The target is a DUF2812 domain-containing protein from Alteromonadaceae, and the sequence shown may be just one domain of it. The site is mainly a helix and the loop that follows it, where acidic and hydrophobic side chains sit together.

Target sequence: MGLLTGFKKSSLEKKFRKSDWVIIQSIPFAQFEQLIVDYVDSGWEIEDDYVRLQEDTPKWECILKKGTSILTCIWTMKAHGQVYGPSRVLNGLAEKLNMKPTTTISQPWF

Starting antibody Fv: VH: QITLKESGPTLVKPTQTLTLTCTFSGFPLDPEWTAISWIRQPPGKALEWLASIYRRNGKTYNPSLKSRLTVTKDTSKNQVVLTMTNMDPVDTATYYCARFYDYRFDYWGQGTLVTVSS VL: DIQMTQSPSSLSTSVGDRVTITCRASQDINHYLAWYQQKPGKAPKLLIYDATTLQSGVASRFSGSGSGTDFTFTISSLQPEDVATYFCQQDVNMHPTFGQGTKLEIK

Structure prediction before any mutation:
């Protein structure tokens, strides 16, 4: 359990560094729901099996795509909203949210 | 205050491309999620959503028809245009444009019947 | 794709009767369901959204209930002007789908 969590964390962080990706964590529910809507409004494609989440949803995930860019959006009731993907995209989002993007995962949602 | 009106041909031959225009006005200044959507209804049959276009040019398409559909807008004219390629008699329907607001269709145009026949 | 199945396909009742129409979703859609009324030759009219909330200006004899996969639309006392087709729509995933409709007639 802790060993699998450590492996997943390290694997993702390596991918962030290799791919110039960042993560924004602990996004409150209202902002997390709104960012999904805003990306679709701006021409990002959402997975066909997308289902709207509620604040008490235990675990939820969707993928947003535009061209070759991919954003992975994750909600858990414990860790709240997480978004990771290309730093060029997410640096702008982080500024809008007044949050800091990182290449390390401070609170694993998994 | 919000109005929508569909315009375009009422008769199209098989294999031709249909082009429909939705002219709209009275768009609210509400920052909420809003799109203009196209929905069709074959005579006596269920409504079928075709496509939506959002304020910032985001687009969503019915997956089963995506290869045949293009939706665009001209904000200077308050118009949204639907193009549907390779028309077939089964595509005979009333075509509506509607406002998609907060996941529902709250304002509709009167619709335009498009007949596809030889 | 989320499939919406309505029942019955048609219904004939008397003025003053209670009317009940059901809608079933192929997967859990929480409360994200709308009901529409469509009179012959006219565009649909939104009556109810979020399963239970009446749209502004809609008569109080119309109501909705349910969540998850099973939803009910009710007219408490049928009026002559309620002759129409009624259908549901899910709005949970930005790819709206509609029920086939229930044609309501007066005996």
């Amino acid at each position: 359990m802790g060993l699998l969590t450590g492996f997943k964390k390290s694997s993702l962080e390596k991918k962030f560094r290799k791919s110039d990706w960042v993560i924004i964590q602990s996004i409150p529910f209202a902002q997390f729901e709104q960012l999904i809507v805003d990306y679709v409004d701006s021409g990002w494609e959402i997975e066909d099996d997308y289902v709207r989440l509620q604040e008490d949803t235990p675990k939820w995930e969707c993928i947003l795509k535009k061209g070759t860019s991919i954003l992975t959006c994750i909600w858990t009731m414990k860790a709240h909203g997480q978004v990771y993907g290309p730093s060029r995209v997410l640096n702008g989002l982080a500024e809008k949210l007044n949050m800091k993007p990182t290449t390390t995962i401070s609170q694993p949602w998994f | 205050q919000i109005t929508l009106k569909e315009s375009g041909p009422t008769l199209v031959k098989p294999t031709q491309t249909l082009t429909l225009t939705c002219t709209f006005s009275g768009f609210p200044l509400d920052p909420e999620w809003t799109a203009i959507s196209w929905i069709r209804q074959p005579p006596g049959k269920a409504l079928e959503w075709l496509a939506s276009i959002y304020r910032r040019n985001g687009k969503t398409y019915n997956p089963s028809l995506k290869s045949r559909l293009t939706v665009t807008k001209d904000t200077s004219k308050n118009q949204v245009v639907l193009t549907m390629t390779n028309m077939d008699p089964v595509d005979t329907a009333t075509y509506y444009c509607a406002r998609f607001y907060d996941y529902r269709f709250d304002y509709w145009g009167q619709g335009t019947l498009v007949t596809v026949s030889s | 794709d989320i499939q919406m199945t309505q029942s019955p396909s048609s219904l004939s009742t008397s003025v003053g009767d209670r009317v009940t129409i059901t809608c079933r979703a192929s997967q859990d859609i929480n409360h994200y369901l709308a009901w529409y009324q469509q009179k012959p030759g006219k565009a649909p009219k939104l009556l109810i959204y979020d399963a239970t909330t009446l749209q502004s200006g809609v008569a109080s004899r119309f109501s909705g209930s349910g969540s998850g996969t099973d939803f009910t639309f009710t007219i408490s006392s049928l009026q002559p002007e309620d002759v129409a087709t009624y259908f549901c729509q899910q709005d949970v995933n930005m790819h709206p789908t509609f029920g086939q409709g229930t044609k309501l007639e007066i005996k």

Binder residues are marked VH or VL and numbered sequentially along each chain, not by an antibody scheme. Unmarked residues are the target's. Every structure and outcome here is computed, so each is a plausible estimate rather than a measurement. Each mutant is built on the running best and compared with it.

What does VH W33G + VH N57G + VL N30G + VL Y32F do to the starting design?

Prediction: It is predicted to stabilize the complex and becomes the running best. In CDR-H1, VH W33 rests against V37, whereas the glycine hydrogen bonds to D41 through its backbone. VH Y54 gains contact with V40, and VH R56 loses its salt bridge to D38. Removing the bulky ring may let VH settle closer to the helix.

VH position 57 only grazes D41 either way. In CDR-L1, VL G30 gives up most contact with Q54, while VL F32 keeps a ring against R52. This mutant alone cannot apportion the credit.

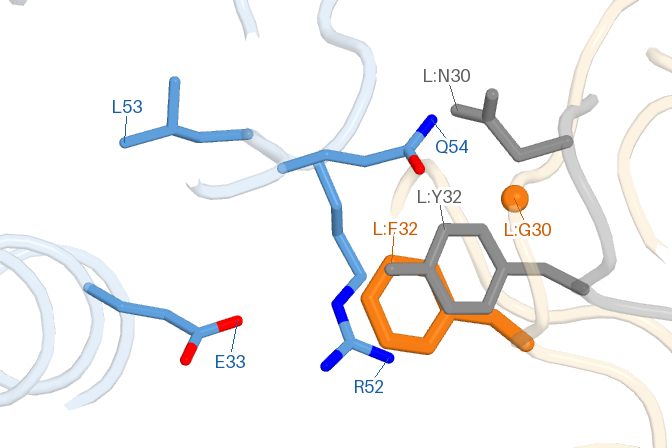
VL Y32F and VL N30G near E33, R52, L53 and Q54, with old side chains gray, new ones orange and target residues blue. Throughout, dashed lines are the polar contacts of just the one model drawn; some don't hold up in repeat predictions, and the text doesn't count them.

What about VL N93K, in CDR-L3?

Prediction: Predicted binding is stronger, and the edit is carried forward. The asparagine lies against Y50 and the lysine against V51, while neighboring VL M94 loses contact with V37. A positive charge plausibly suits a target loop that carries D48 and D49.

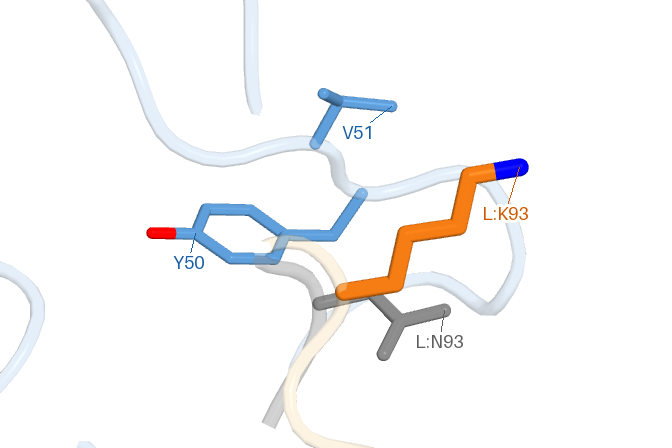
VL N93K beside Y50 and V51.

What happens with VL G30N, which restores the starting residue?

Prediction: The predicted effect is negative, so glycine stays. Asparagine packs against Q54 and hydrogen bonds to it, where glycine hardly reaches, but VL V92 loses its packing with R52. The local gain may come at the expense of the CDR-L3 fit.

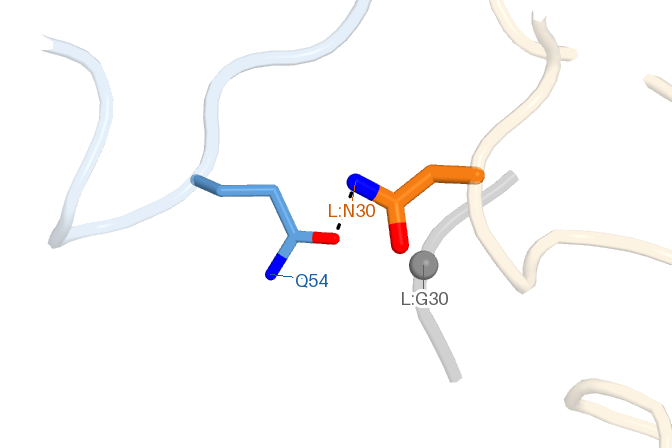
VL G30N beside Q54.

How does VH G33R fare?

Prediction: It is predicted to be highly damaging and is dropped. Arginine trades the backbone hydrogen bond to D41 for a salt bridge with E33 and a hydrogen bond to Q34. VH R56 regains its bridge to D38, while VH E32 loses one to K96. The new polar contacts apparently cannot replace the close approach that glycine allows.

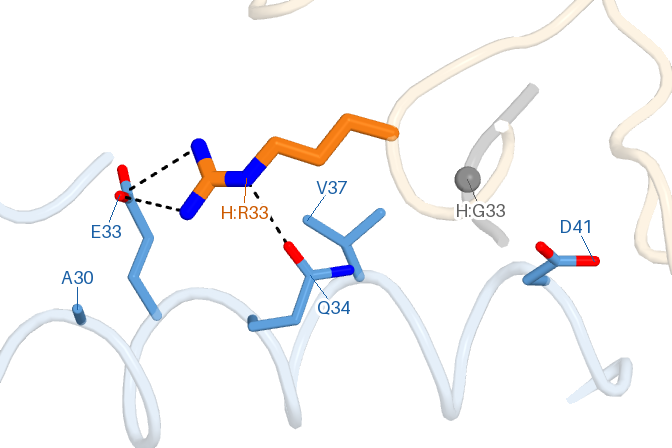
VH G33R among A30, E33, Q34, V37 and D41.

What does the charge reversal VL K93D do?

Prediction: It is predicted to destabilize the complex severely, so lysine stays. Lysine packs against V51, but the mutant has no reliable bound arrangement from which to read contacts. Repulsion from D48 and D49 is a reasonable inference, consistent with lysine outranking asparagine.

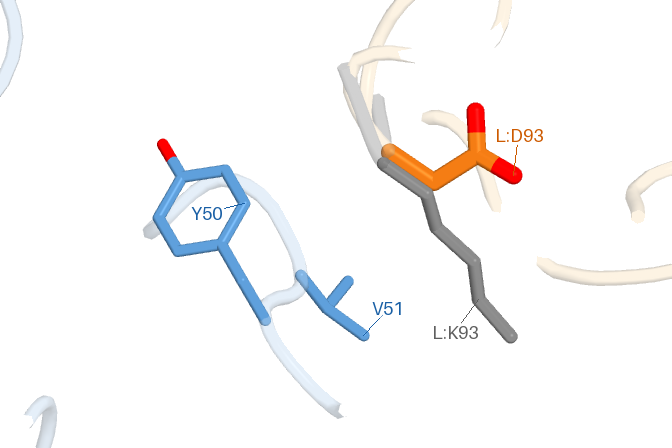
VL K93D laid onto the earlier design's pose, beside Y50 and V51.

What comes of VH Y54K + VH G57R + VH G58N + VH Y103W?

Prediction: Predicted binding is far weaker, and none of the edits is kept. In the running best, VH Y54 lies against V40 and D41, VH G57 grazes D41, and VH G58 bonds to D41 backbone to backbone, all from CDR-H2. In CDR-H3, VH Y103 packs against R52 and hydrogen bonds to it. The mutant cannot be placed with confidence, and no single edit can be blamed.

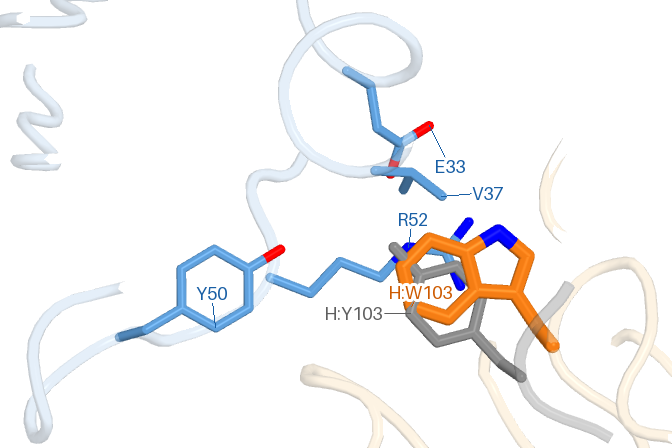
VH Y103W overlaid on the earlier design's pose, with E33, V37, Y50 and R52.

How does VL D91S, in CDR-L3, compare?

Prediction: It is predicted to be beneficial and joins the running best. Aspartate has no lasting target contact, whereas the serine's backbone hydrogen bonds to R52. VL K93 gains a hydrogen bond to the D48 backbone, and VH Y103 and VL M94 both reach V37. Since serine bonds through its backbone, the benefit may come from removing a charge and letting the surrounding loops settle.

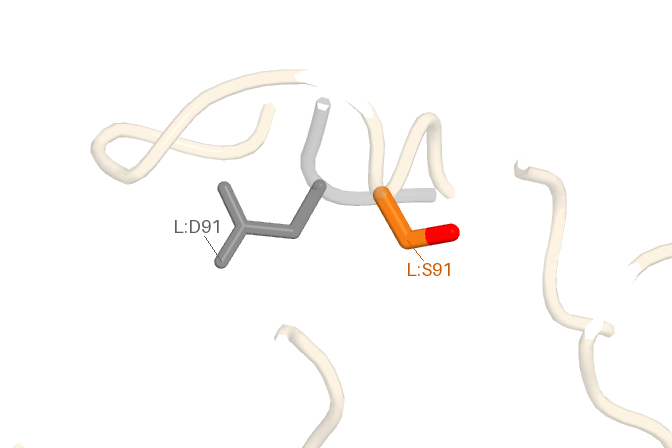
VL D91S, with no target residue near enough to draw.

What does VH Y103W do on its own?

Prediction: It is predicted to be deleterious, and tyrosine stays. Tyrosine sits against V37 and R52 and now hydrogen bonds to Y50. Tryptophan contacts Y50 and R52 but loses that bond and the V37 contact, and VL K93 lets go of the D48 backbone. The smaller ring with its hydroxyl seems to fit this spot better.

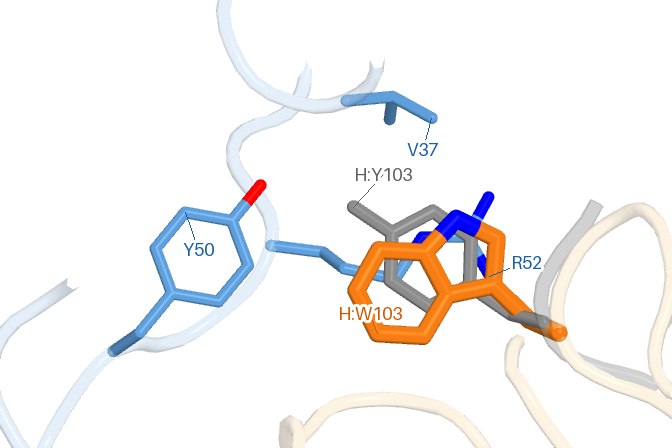
VH Y103W beside V37, Y50 and R52.

What about VH Y54W + VH R56Q + VL V92G + VL M94L?

Prediction: The set is predicted to be neutral, and the running best is unchanged. VH W54 adds V37 to the tyrosine's contacts with V40 and D41. VH Q56 keeps the backbone bond to D41, touches S42 and removes a positive charge near K96.

VL G92 loses valine's packing against R52 but keeps the backbone pairing. VL L94 retains only V40, where methionine also reaches V37, I46 and Y50. Gains and losses may cancel, with the backbone bonds surviving the change of side chain.

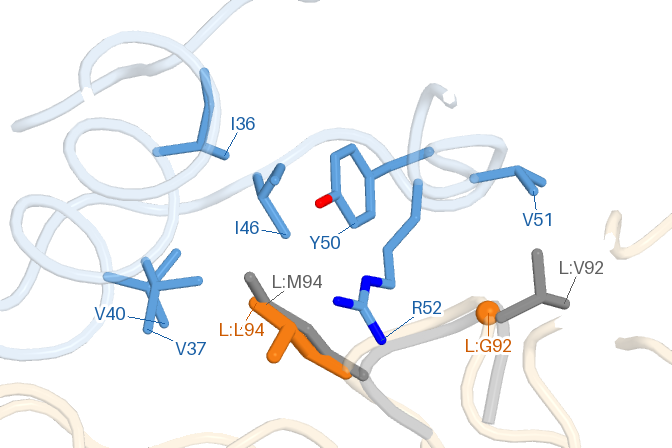
VL M94L and VL V92G with V37, V40, I46, Y50, R52 and their neighbors.

How does VH G33R fare with VL S91 in place?

Prediction: Predicted binding is weaker, so glycine remains. Arginine again reaches E33 and Q34, at the cost of the backbone bond to D41 and the bridge from VH E32 to K96. It also touches V37, and VH E32 meets Q34, but the arginine's charge lies close to R52. In both settings, a long charged side chain seems a poorer fit than none.

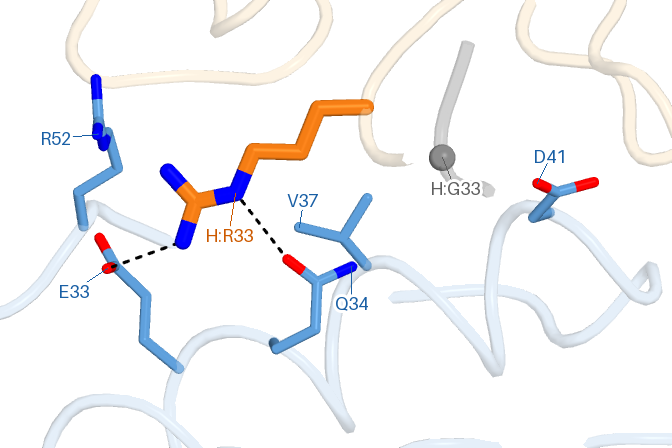
VH G33R among E33, Q34, V37, D41 and R52.

What is the effect of VH E32Q + VL G30Y + VL S91D + VL V92D?

Prediction: The predicted effect is strongly negative, and the set is discarded. No dependable pose emerges. VH E32, though close to acidic D38, supplies a salt bridge to K96 that glutamine cannot make. Tyrosine adds bulk where VL G30 skims Q54, and aspartates replace VL S91 and VL V92, whose backbones bond to R52. Undoing VL D91S probably contributes, but the shares are unknown.

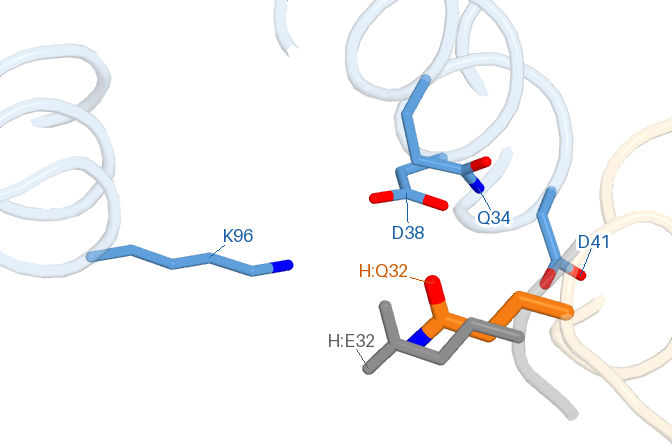
VH E32Q near Q34, D38, D41 and K96.

What happens with VH G58Y?

Prediction: It is predicted to destabilize the complex greatly and is not kept. Glycine pairs its backbone with that of D41, while the tyrosine mutant finds no convincing placement. So close an approach may leave no room for a side chain, or may need a backbone shape that glycine adopts most easily.

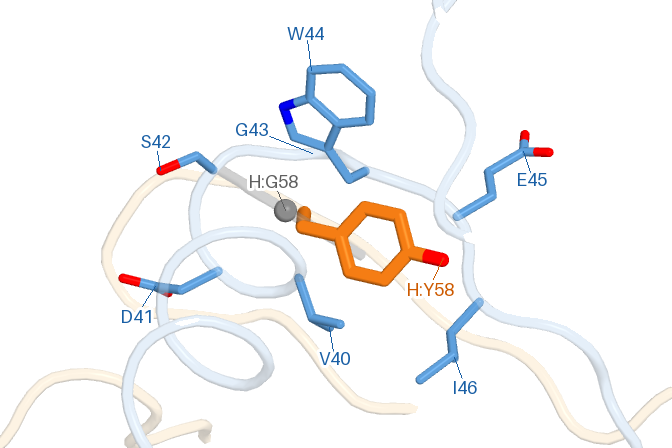
VH G58Y beside the target stretch from V40 to I46.

How does VH G58M + VL F32W + VL S91W + VL M94F compare?

Prediction: It is predicted to be severely deleterious, and the running best stands. Each edit enlarges a contact residue: VH G58 at D41, VL F32 at R52 and Q54, VL S91 at R52, and VL M94 in the hydrophobic patch around V40. Crowding is plausible, but the mutant's pose is too uncertain to show it.

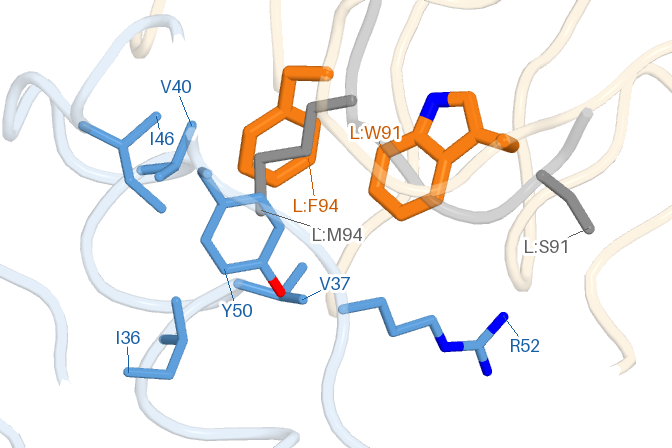
VL M94F and VL S91W laid onto the earlier design's pose, with I36, V37, V40, I46, Y50 and R52.

What comes of VH Y54R + VH G57A + VL V92T + VL K93E?

Prediction: Predicted binding is much weaker, so these edits are left behind. The new contacts cannot be assigned reliably. The set removes the ring against V40 and D41, adds a methyl near D41 and swaps the valine against R52 for a more polar residue. It also puts an acid where lysine meets V51 and the D48 backbone, echoing VL K93D, though that edit is not isolated here.

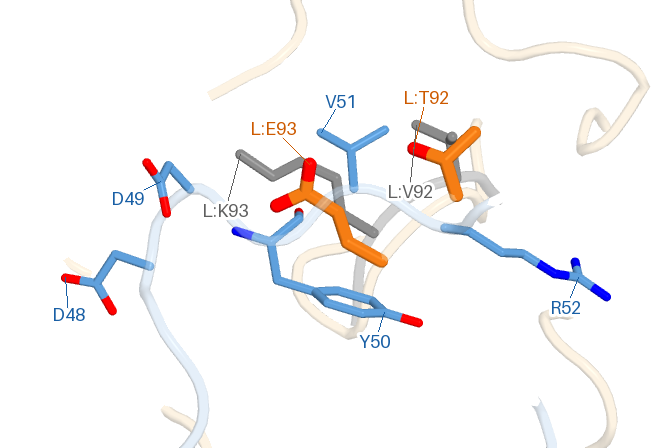
VL K93E and VL V92T overlaid on the earlier design's pose, beside D48 through R52.

What about VH E32T + VH Y103S + VL H31Y + VL F32D?

Prediction: The combination is predicted to be very damaging and is dropped. It yields no trustworthy pose. It removes the charge that pairs with K96, replaces the histidine that hydrogen bonds to Q54, and strips away the rings lying against R52. Any of these could matter.

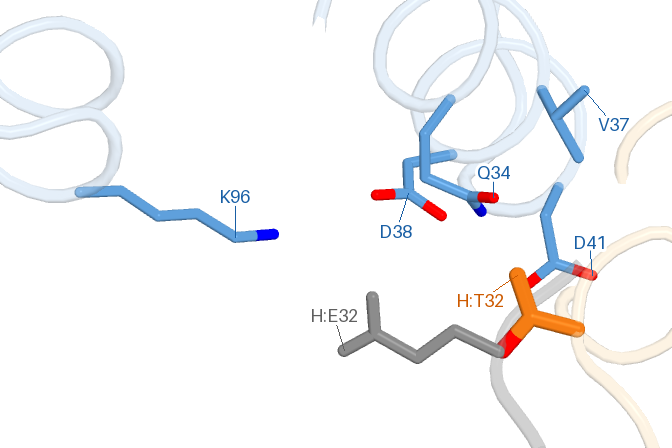
VH E32T near Q34, V37, D38, D41 and K96.

What is the effect of VH G58H?

Prediction: Predicted binding is far weaker, and glycine is retained. Glycine makes the backbone pairing with D41, whereas the histidine mutant has no well-defined position on the target. As with tyrosine, the likely explanation is that this part of CDR-H2 cannot hold a large side chain and keep its fit.

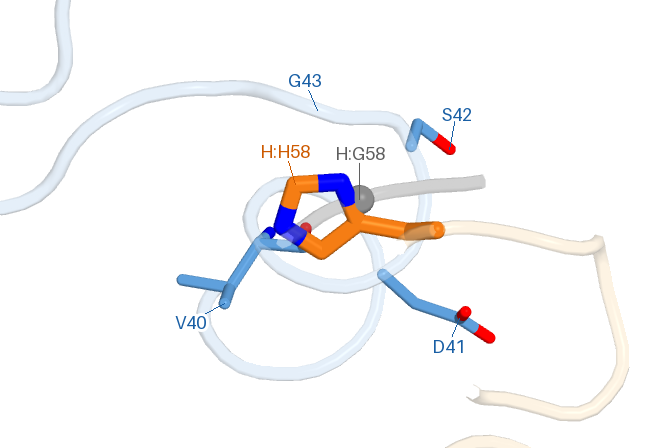
VH G58H beside V40, D41, S42 and G43.

What does VH T34A do in CDR-H1?

Prediction: It is predicted to be tolerated, with no clear gain, so threonine stays. Threonine only brushes D41 and alanine makes no consistent contact, which suggests that little depends on this side chain at the interface.

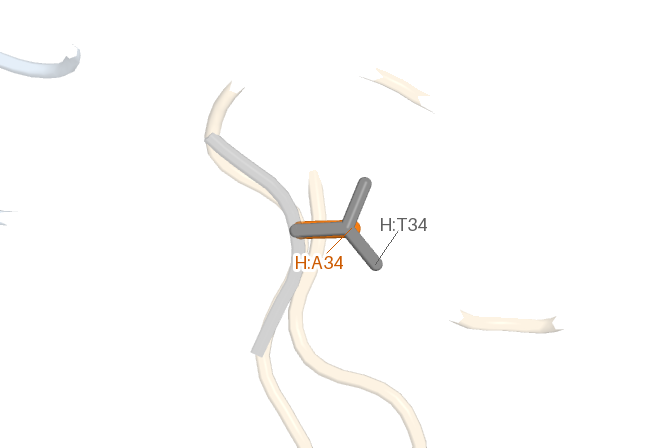
VH T34A, with no target residue close enough to show.

How does VH T34S + VH Y103R + VL F32L + VL V92S fare?

Prediction: The predicted effect is sharply negative, and the set is not adopted. VH T34 is peripheral, but VH Y103, VL F32 and VL V92 all press against R52. Losing that cover and placing another arginine nearby could explain the result, though the mutant's placement is too doubtful to tell.

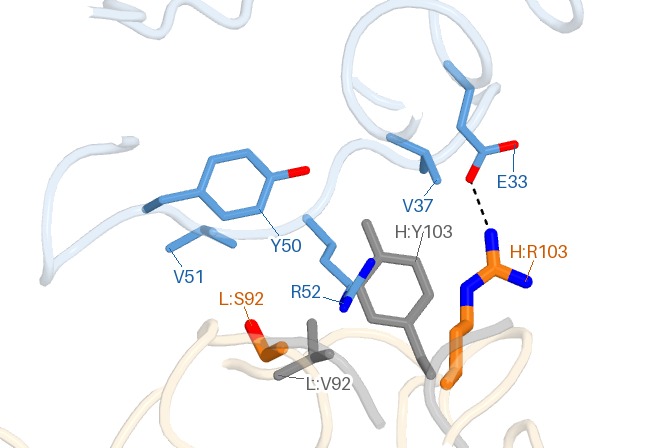
VH Y103R and VL V92S near E33, V37, Y50, V51 and R52.

The best design overall carries VH W33G + VH N57G + VL N30G + VL Y32F + VL D91S + VL N93K. Its predicted binding is far stronger than that of the starting design, and its interface is modelled with confidence.

Final antibody Fv: VH: QITLKESGPTLVKPTQTLTLTCTFSGFPLDPEGTAISWIRQPPGKALEWLASIYRRGGKTYNPSLKSRLTVTKDTSKNQVVLTMTNMDPVDTATYYCARFYDYRFDYWGQGTLVTVSS VL: DIQMTQSPSSLSTSVGDRVTITCRASQDIGHFLAWYQQKPGKAPKLLIYDATTLQSGVASRFSGSGSGTDFTFTISSLQPEDVATYFCQQSVKMHPTFGQGTKLEIK

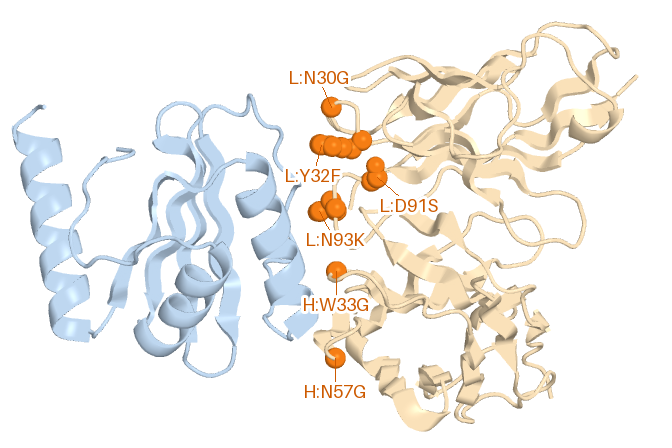
The whole final complex, with the target pale blue, the binder pale orange and the side chains that differ from the start as orange spheres.

What does this target want from a binder?

The predictions favor close backbone contact with D41 and R52. Around D41, the backbones of VH G33, VH R55, VH R56 and VH G58 supply hydrogen bonds, with glycine preferred at VH 33 and VH 58. An aromatic ring at VH 54 covers V40 and D41, and VH E32 pairs with K96.

Around R52, the predictions favor a small, uncharged serine at VL 91, backbone pairing from VL 92 and tyrosine at VH 103. VL F32 adds a second ring, VH D102 a salt bridge, and VL H31 a hydrogen bond to nearby Q54. Lysine suits VL 93 beside the acidic loop, and a flexible hydrophobic side chain at VL 94 meets the patch formed by V37, V40, I46 and Y50.

The predictions argue against large side chains at VH 58, arginine at VH 33, tryptophan at VH 103, asparagine at VL 30, and acids at VL 91 or VL 93. An added side-chain contact appears to be worth little here if it disturbs the fit around D41 or R52.